The target is a bacterial four helix bundle protein.

Target sequence: MSEAKLDVIVKAINLMEYTMTITSNRKRYPVKHLTLVKRIQNRCMDIYEYLLDANRLKLDTSKSERQELQTKAISCCDKLSCYVELSMKLNLIGSDTVGYWQKQINDVKYMSIAWRSKDKER

Starting nanobody, numbered sequentially along the chain rather than by an antibody scheme: EVQLVESGGGLVQAGGSLRLSCAASGSISSIWITGWYRQAPGKQRVVVASISSTGNTVYSNSVKGRFTISRDNAKNTVYLQMNSLKPEDTAVYYCWLILRSFKLYWGQGTQVTVSS

Predicted complex (target, then binder):
Amino acid sequence: MSEAKLDVIVKAINLMEYTMTITSNRKRYPVKHLTLVKRIQNRCMDIYEYLLDANRLKLDTSKSERQELQTKAISCCDKLSCYVELSMKLNLIGSDTVGYWQKQINDVKYMSIAWRSKDKER
Amino acid sequence: EVQLVESGGGLVQAGGSLRLSCAASGSISSIWITGWYRQAPGKQRVVVASISSTGNTVYSNSVKGRFTISRDNAKNTVYLQMNSLKPEDTAVYYCWLILRSFKLYWGQGTQVTVSS
């Protein structure tokens, strides 16, 4: 039984919904930044998929593969955070948006770290 | 352009069942992930359930074991089977989907009211 898993996947869904909403706004992300938008959207999708796949693997039979997926999700959170900071540096989004977005990413990241740590103890 | 139409809501007594449907106009073969949110009066919208293109499902704790999400790609339809309904399940339920093109769509919502 994975005790830390449940809320992280729900948080990843909320992060994905927010990310798709904000990056589809052409006033914030005009077409000339489409490459950045695609990288952001792909990293967000990867976070969700890695966590979902990790959750479906059994701890007693697939511990190493499960930890690898959790680690990949954590890495994608860091990459997404970097793209969010770049978006602010390019004046595409303001500091309030960065703050909220980074909080959502950090919630997923640190819950994934906690989940991986609890799995290692088991 | 995709348009989502929810149906199946209504008034039901506690312990009862409802089945929500979400019909998508246009092709949904490119749906990557879809699901349901709900919003109770005076509260923020929360995730209920989601289902991925490979059939993997996620449920919130409050509905796990009672609700089942499914999708029928041939009918371009997503379903939420809601069993053992409680007054706390009273809310407007919104269908949503994300296409592989990263486009996000929402339905207009359907009211579910569970009386005690």

All structures and binding outcomes here were predicted by computer, and none was measured.

## Mutant 1: position 102

Swapping the nanobody's phenylalanine 102 to isoleucine, in CDR3, was predicted to weaken binding. In the parent sequence, the best design so far, the ring lay against the target's Met20, Gln41, Asn42 and Met45. The mutant could not be placed reliably on the target. Isoleucine is shorter and branches near the backbone, so it may have been unable to span that surface. The swap was dropped.

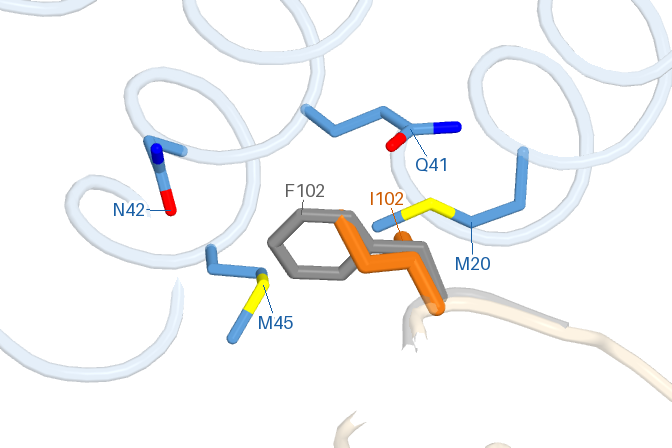
Phenylalanine 102 to isoleucine, laid onto the parent's pose near Met20, Gln41, Asn42 and Met45, with the old side chain gray, the new one orange and target residues blue. Dashes in these pictures mark polar contacts in a single prediction; the description keeps to bonds found in a majority of the models.

## Mutant 2: position 58

With valine 58 to isoleucine, in CDR2, predicted binding was essentially unchanged. Valine touched the target's Ile9 and Ile13, and isoleucine kept both while also reaching Leu52. This hydrophobic patch apparently had room for an extra carbon, but an added contact need not mean added stability. Valine stayed.

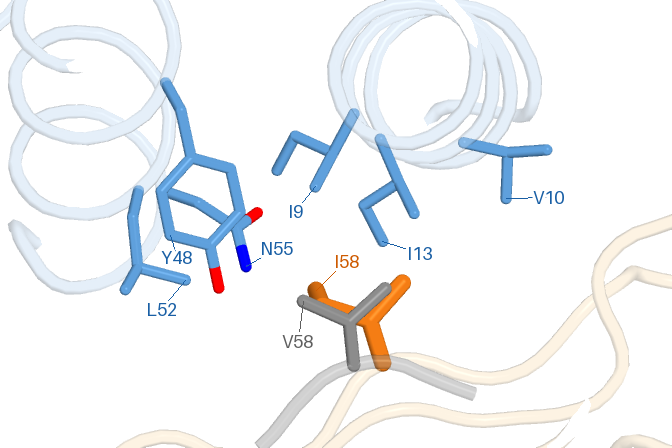
Valine 58 to isoleucine, with the target's Ile9, Ile13 and Leu52.

## Mutant 3: positions 50 and 102

Serine 50 to valine, in CDR2, was combined with phenylalanine 102 to leucine, and predicted affinity decreased. Ser50 had only grazed the target's Ile13 and Tyr48, while Phe102 had covered the patch around Met20 and Met45. No dependable model of the complex emerged. Crowding at 50 or loss of the ring at 102 could each have been responsible, and neither swap was kept.

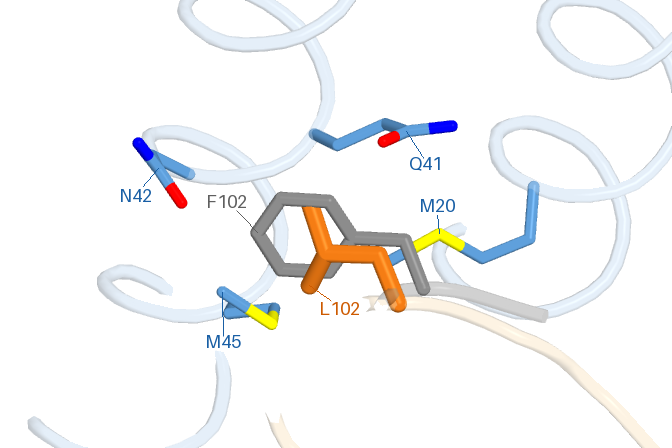
Phenylalanine 102 to leucine, with the target's Met20, Gln41, Asn42 and Met45.

## Mutant 4: positions 50 and 52

Two CDR2 swaps, serine 50 to threonine and serine 52 to tyrosine, were together expected to reduce affinity sharply. Ser50 had sat at the edge of the target's Ile13 and Tyr48, and Ser52 had brushed Tyr48 and Leu52. The mutant's placement was uncertain. Light contact does not guarantee spare room, and either larger side chain may have held the loop away from the target. Both serines remained.

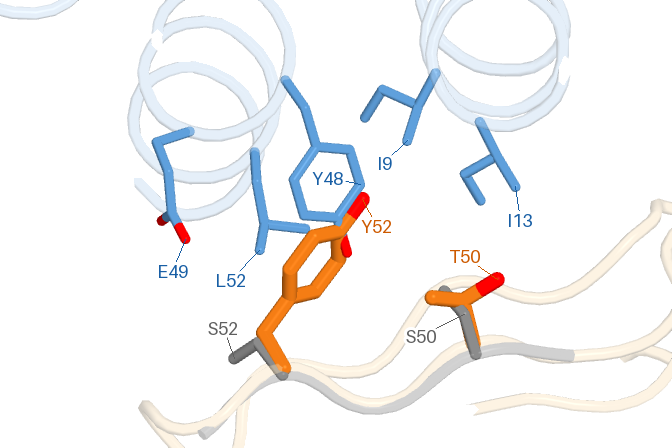
Serine 52 to tyrosine and serine 50 to threonine, laid onto the parent's pose near the target's Ile13, Tyr48 and Leu52.

## Mutant 5: position 33

Predicted affinity was much lower after isoleucine 33 to glutamate, in CDR1. Isoleucine had nestled against the target's Met16 and Tyr48, whereas the mutant found no convincing binding arrangement. Taking a carboxylate out of water is costly without a positive partner, which probably made glutamate a poor fit for this largely nonpolar spot. Ile33 was retained.

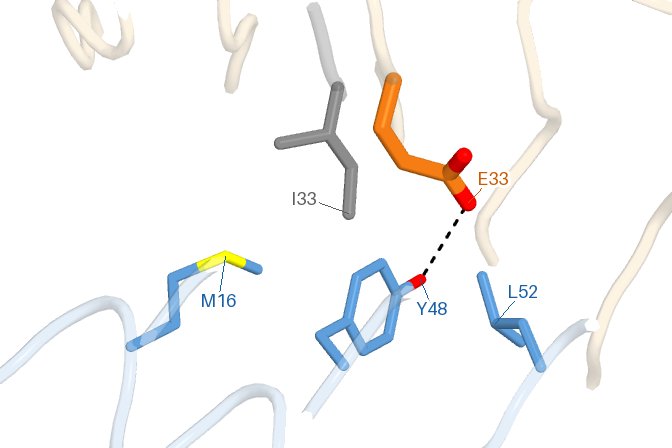
Isoleucine 33 to glutamate, with the target's Met16, Tyr48 and Leu52.

## Mutant 6: position 104

Leucine 104 to glycine, in CDR3, was predicted to weaken binding greatly. Leucine had rested on the target's Glu17, whose side chain offers nonpolar carbons below its charged tip. With glycine, the model settled on no clear complex. Removing the side chain probably both left a gap and loosened the loop, and the swap was discarded.

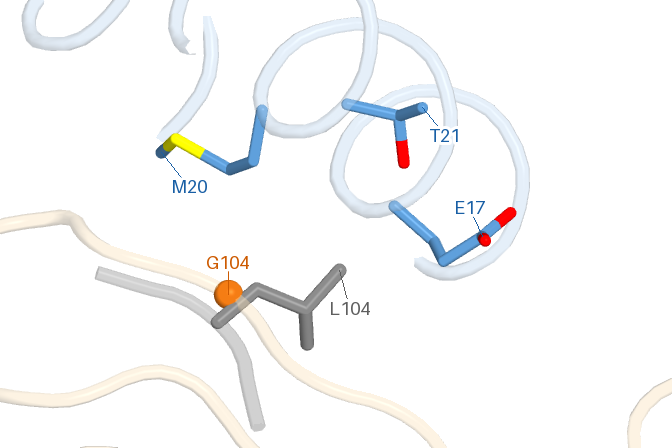
Leucine 104 to glycine, with the target's Glu17, Met20 and Thr21.

## Mutant 7: position 102

Phenylalanine 102 to arginine produced a large increase in predicted affinity. Like the ring, arginine packed against the target's Met20, Gln41 and Met45. It gave up Asn42 but formed a hydrogen bond to Gln41, and it also lay against Lys38, despite their shared positive charge.

The patch mixes methionines with polar amides, and arginine plausibly served both, with a long carbon stem for packing and a tip that donates hydrogen bonds. This mutant became the parent sequence.

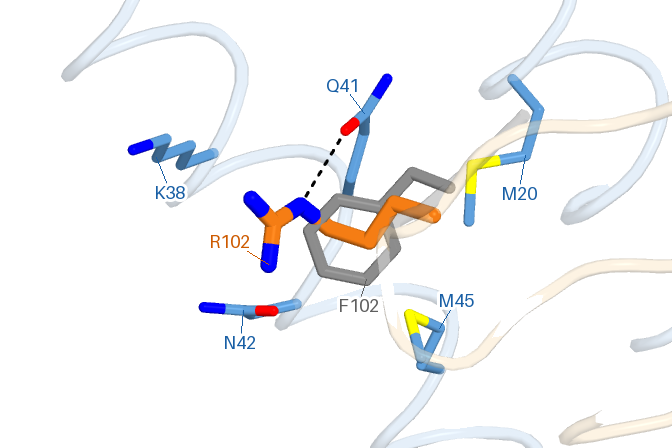
Phenylalanine 102 to arginine, with the target's Met20, Lys38, Gln41, Asn42 and Met45.

## Mutant 8: position 102

When the swap was arginine 102 to glycine, predicted binding was greatly reduced. Glycine had no side chain to supply the packing on the target's Met20 and Met45 or the hydrogen bond to Gln41, and the complex could not be modelled with confidence. This suggested that the side chain at 102 was an anchor. Arginine stayed.

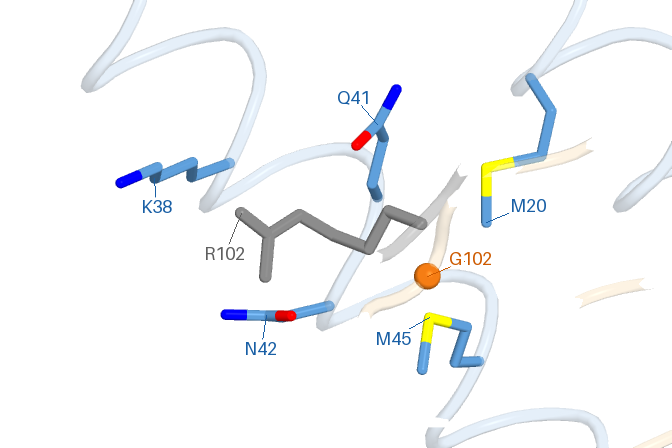
Arginine 102 to glycine, with the target's Met20, Lys38, Gln41 and Met45.

## Mutant 9: positions 56 and 98

Pairing asparagine 56 to alanine, in CDR2, with isoleucine 98 to proline, in CDR3, lowered predicted affinity steeply. Asn56 had leaned on the target's Leu52 and Arg56, and Ile98 on Met16 and Met20. The mutant had no trustworthy pose. Proline restricts the backbone and might have distorted CDR3, but its effect could not be separated from that of shortening residue 56. Both were dropped.

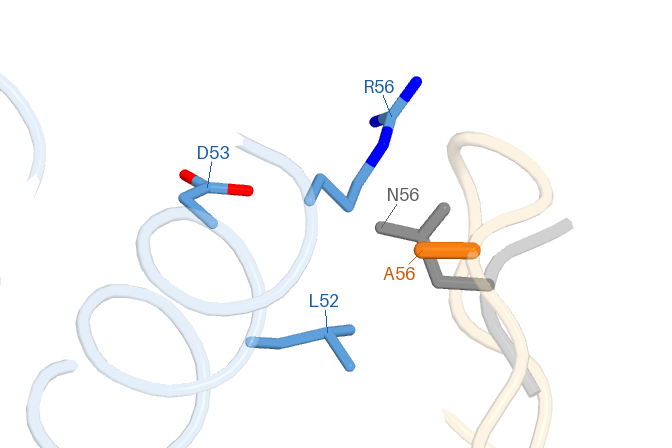
Asparagine 56 to alanine, with the target's Leu52, Asp53 and Arg56.

## Mutant 10: position 56

Asparagine 56 to isoleucine left predicted affinity about where it was. Asparagine had touched the target's Leu52 and Arg56, while isoleucine touched only Leu52. A hydrophobic neighbour for that leucine may have offset the lost contact, and the amide did not appear essential. The parent sequence kept Asn56.

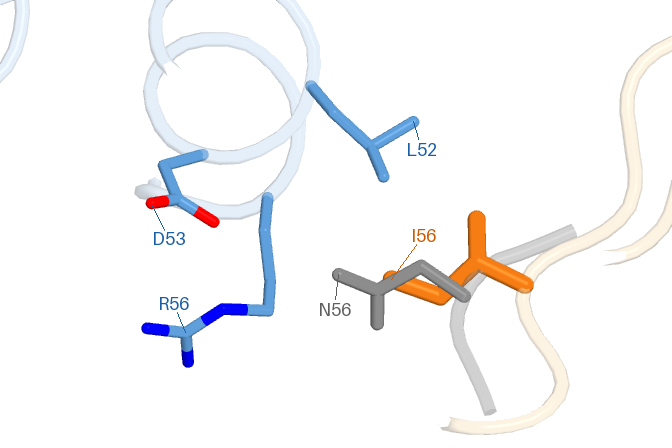
Asparagine 56 to isoleucine, with the target's Leu52, Asp53 and Arg56.

## Mutant 11: positions 102 and 104

Arginine 102 to serine together with leucine 104 to methionine was expected to reduce affinity substantially. In the parent sequence both residues bore on the target's Met20, and arginine also reached Lys38, Gln41 and Met45. The mutant's position on the target was unresolved. Serine's short reach fitted the earlier result with glycine, although methionine's share was unknown. Neither was carried forward.

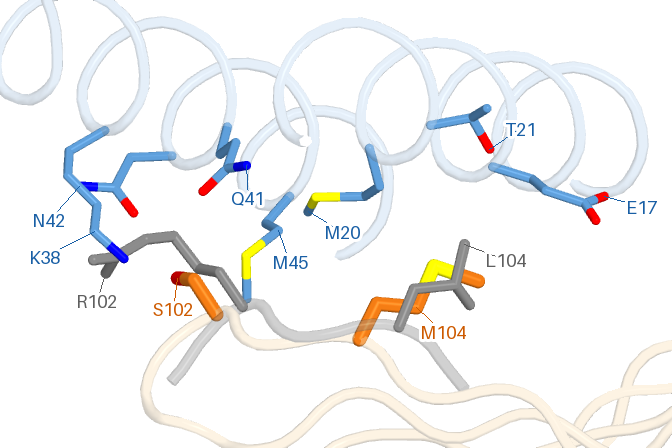
Arginine 102 to serine and leucine 104 to methionine, with the target's Glu17, Met20, Gln41 and Met45.

## Mutant 12: position 50

Serine 50 to glycine, on its own, caused a large decrease in predicted affinity. Serine had made only glancing contact with the target's Ile13 and Tyr48, yet glycine gave no well-defined complex. Such faint contacts did not explain the result. Since the mutants carrying valine or threonine here also fared poorly, albeit with other swaps, serine may have helped shape the nanobody's own surface. It was retained.

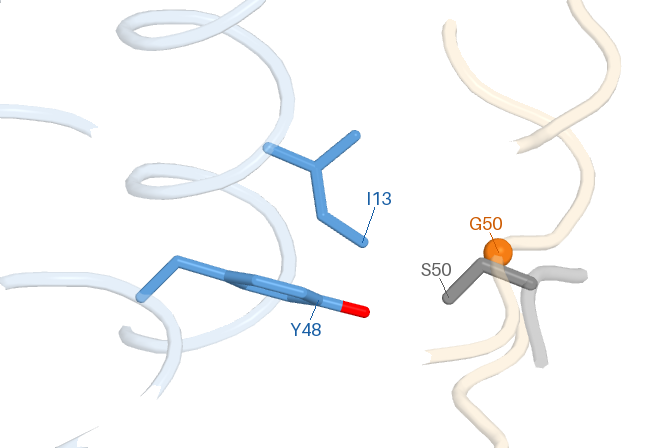
Serine 50 to glycine, with the target's Ile13 and Tyr48.

## Mutant 13: position 52

Predicted binding was reduced by serine 52 to lysine. Where serine had skimmed the target's Tyr48 and Leu52, lysine packed against both and formed a salt bridge with Glu49. The richer contacts therefore did not account for the outcome. The cost of confining a long, charged side chain may have outweighed them, and a preference for something small would also fit the earlier tyrosine mutant. Ser52 stayed.

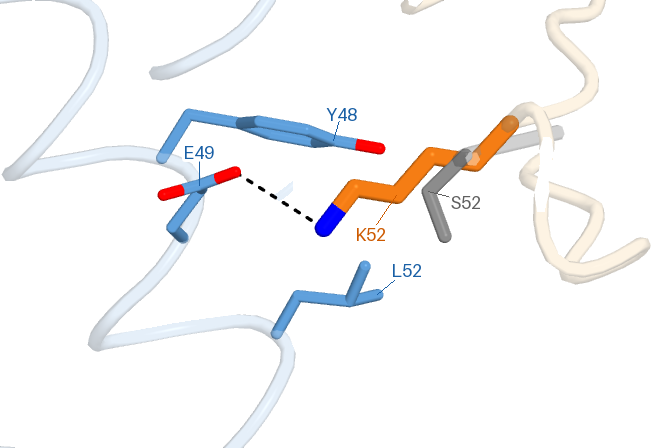
Serine 52 to lysine, with the target's Tyr48, Glu49 and Leu52.

## Mutant 14: position 98

Isoleucine 98 to phenylalanine was predicted to weaken binding. The ring met the same target residues as isoleucine, Met16 and Met20. Elsewhere, however, the nanobody's Leu104 lost its contact with Met20, and Arg102 no longer sat near the target's Lys38. The bulkier ring may have displaced its CDR3 neighbours without finding new surface of its own. The swap was not kept.

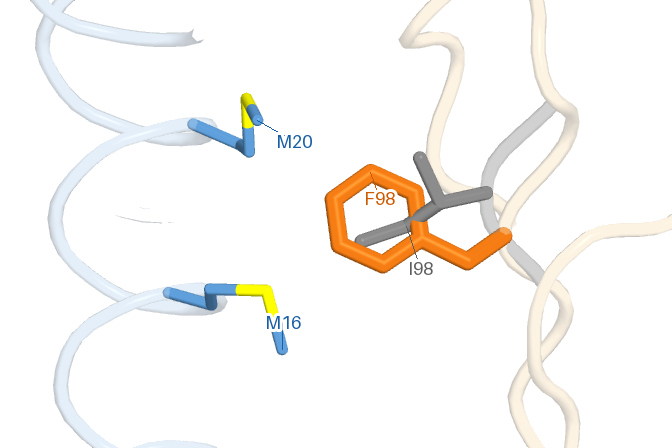
Isoleucine 98 to phenylalanine, with the target's Met16 and Met20.

## Mutant 15: position 56

With asparagine 56 to phenylalanine, predicted affinity was lower. Phenylalanine kept the contact with the target's Leu52 and lost the one with Arg56. Isoleucine had done the same without penalty, so the contacts alone did not explain the difference. Perhaps the site accepted a medium-sized side chain more readily than a large ring. Asparagine remained.

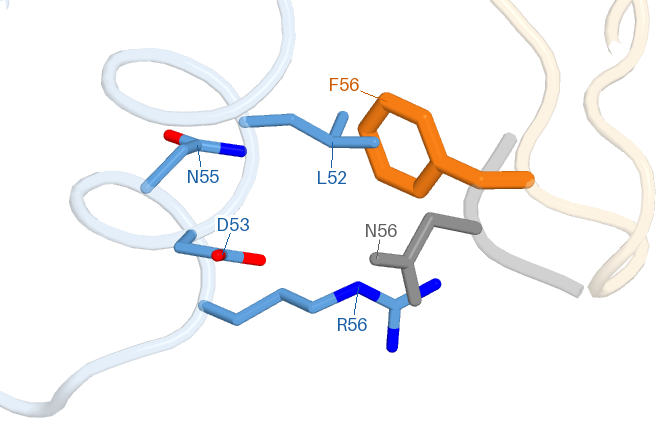
Asparagine 56 to phenylalanine, with the target's Leu52 and Arg56.

## Mutant 16: positions 56 and 102

Combining asparagine 56 to isoleucine with arginine 102 to phenylalanine reduced predicted binding considerably. Ile56 touched the target's Leu52 and Arg56, as asparagine had. Phe102 lay on Gln41, Asn42 and Met45, but lacked arginine's hydrogen bond to Gln41 and its contacts with Met20 and Lys38. Because the isoleucine swap had been neutral alone, the loss most likely came from giving up arginine. The parent sequence stood.

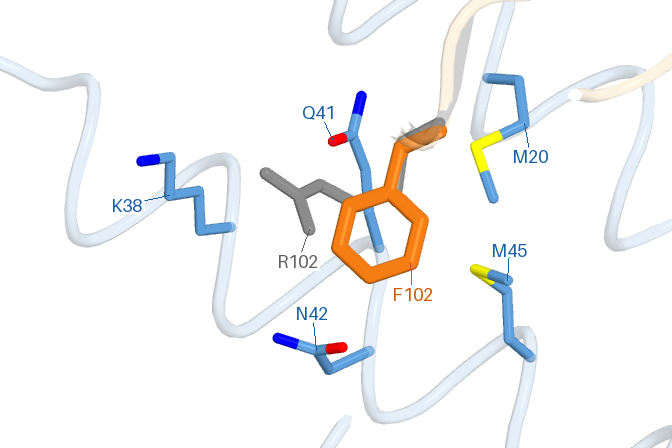
Arginine 102 to phenylalanine, with the target's Met20, Lys38, Gln41, Asn42 and Met45.

## Mutant 17: position 102

Arginine 102 to asparagine was expected to reduce affinity. Asparagine hydrogen-bonded to the target's Gln41 and Asn42 and packed on Gln41 and Met45, but no longer reached Met20 or Lys38. The predicted loss was milder than with glycine or in the mutant that restored phenylalanine. Polar bonding thus seemed valuable here, with arginine's length or charge adding something further. Arg102 was kept.

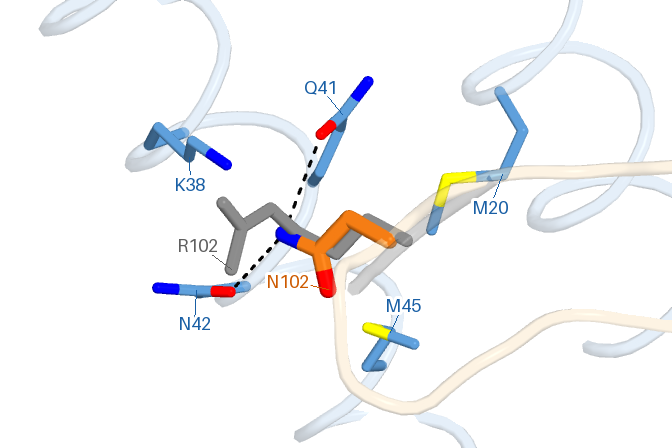
Arginine 102 to asparagine, with the target's Met20, Gln41, Asn42 and Met45.

## Mutant 18: positions 53 and 104

Serine 53 to glycine, in CDR2, together with leucine 104 to phenylalanine was predicted to strengthen binding. Residue 53 made no lasting contact with the target in either form. Phe104 kept leucine's contact with the target's Met20 and extended to Thr21.

The wider interface shifted too. In the nanobody's framework, Arg45 gained a salt bridge with the target's Glu17 and packing on Tyr18, while Gln44 met the target's Tyr100. Meanwhile the nanobody's Trp32 lost its hydrogen bond to Glu49, Asn56 left the target's Arg56, and Arg102 moved away from the like charge of Lys38.

The broader ring may have encouraged this reseating, but glycine could also have acted through loop shape, so neither swap could be credited alone. Both entered the parent sequence.

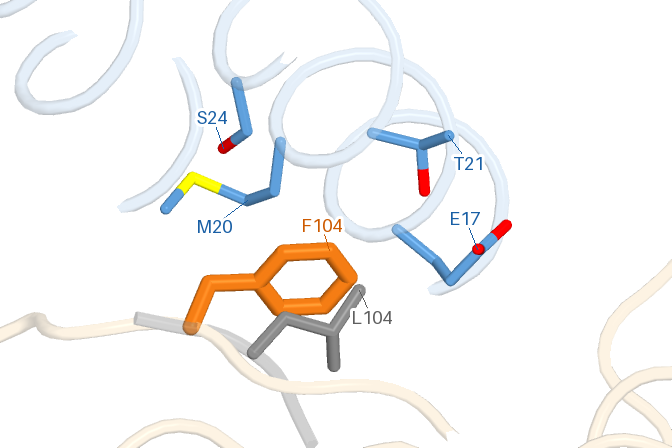
Leucine 104 to phenylalanine, with the target's Glu17, Met20, Thr21 and Ser24.

## Mutant 19: position 32

Predicted affinity increased with tryptophan 32 to asparagine, in CDR1. Tryptophan had spread across the target's Met16, Met45, Tyr48 and Glu49. Asparagine gave up that packing but restored a hydrogen bond to Glu49, and the nanobody's Arg102 gained one to the backbone of the target's Asn42. Removing the bulky ring may have let Arg102 settle more favorably while leaving a donor for the glutamate. The swap was kept.

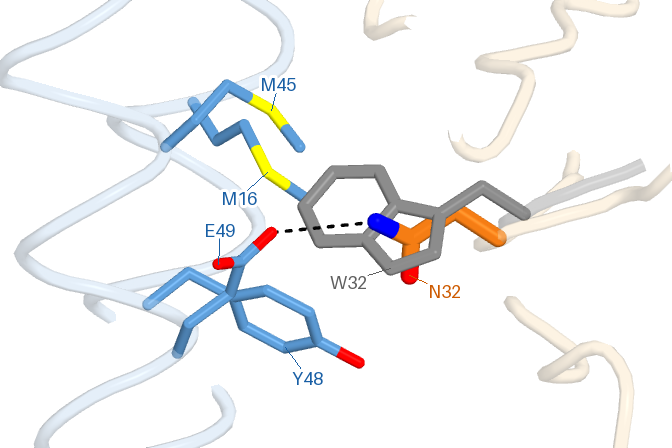
Tryptophan 32 to asparagine, with the target's Met16, Met45, Tyr48 and Glu49.

## What the predictions favored

Mutant 19 was the best design overall, with a confidently modelled interface and much higher predicted affinity than the starting nanobody. It carried tryptophan 32 to asparagine, serine 53 to glycine, leucine 104 to phenylalanine and phenylalanine 102 to arginine.

Final sequence: EVQLVESGGGLVQAGGSLRLSCAASGSISSINITGWYRQAPGKQRVVVASISGTGNTVYSNSVKGRFTISRDNAKNTVYLQMNSLKPEDTAVYYCWLILRSRKFYWGQGTQVTVSS

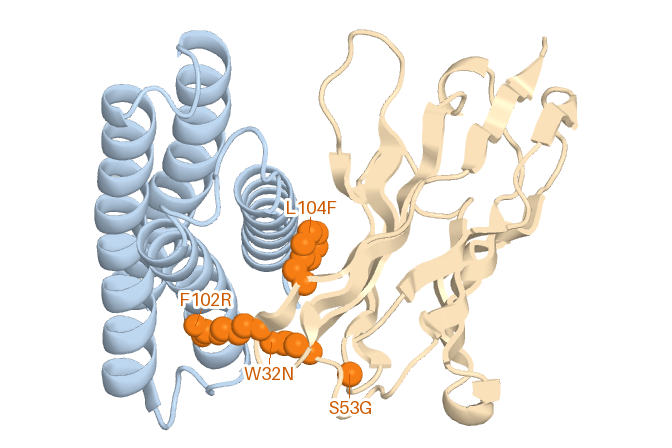
The whole final complex, with the target pale blue, the nanobody pale orange and side chains that differ from the start as orange spheres.

The predictions favored hydrophobic cover for the middle of the target's helical face. In the final model, the nanobody's Ile33, Val47, Val58 and Trp96 gathered around the target's Ile13, with Ile33 also covering Met16 and Tyr48. Ile98 lay on the target's Met16 and Met45, and Phe104 on Met20 and Thr21. Medium-sized aliphatic side chains suited positions 33, 58 and 98, while a substantial hydrophobic one suited 104.

Around that core, the predictions favored positive charges and hydrogen-bond donors. The clearest preference was for arginine at 102, which ended up packing on the target's Met45, hydrogen-bonding to Asn42 and forming salt bridges with Asp46 and Glu49. A small donor at 32 also engaged Glu49. The framework's Arg45, though never varied, paired with the target's Glu17 and hydrogen-bonded to Thr21.

The predictions argued against a negative charge at 33, large rings at 56 or 98, glycine at 50 or 104, and short or purely hydrophobic side chains at 102. They also favored leaving the serines at 50 and 52 alone: even a new salt bridge from position 52 came with lower predicted affinity.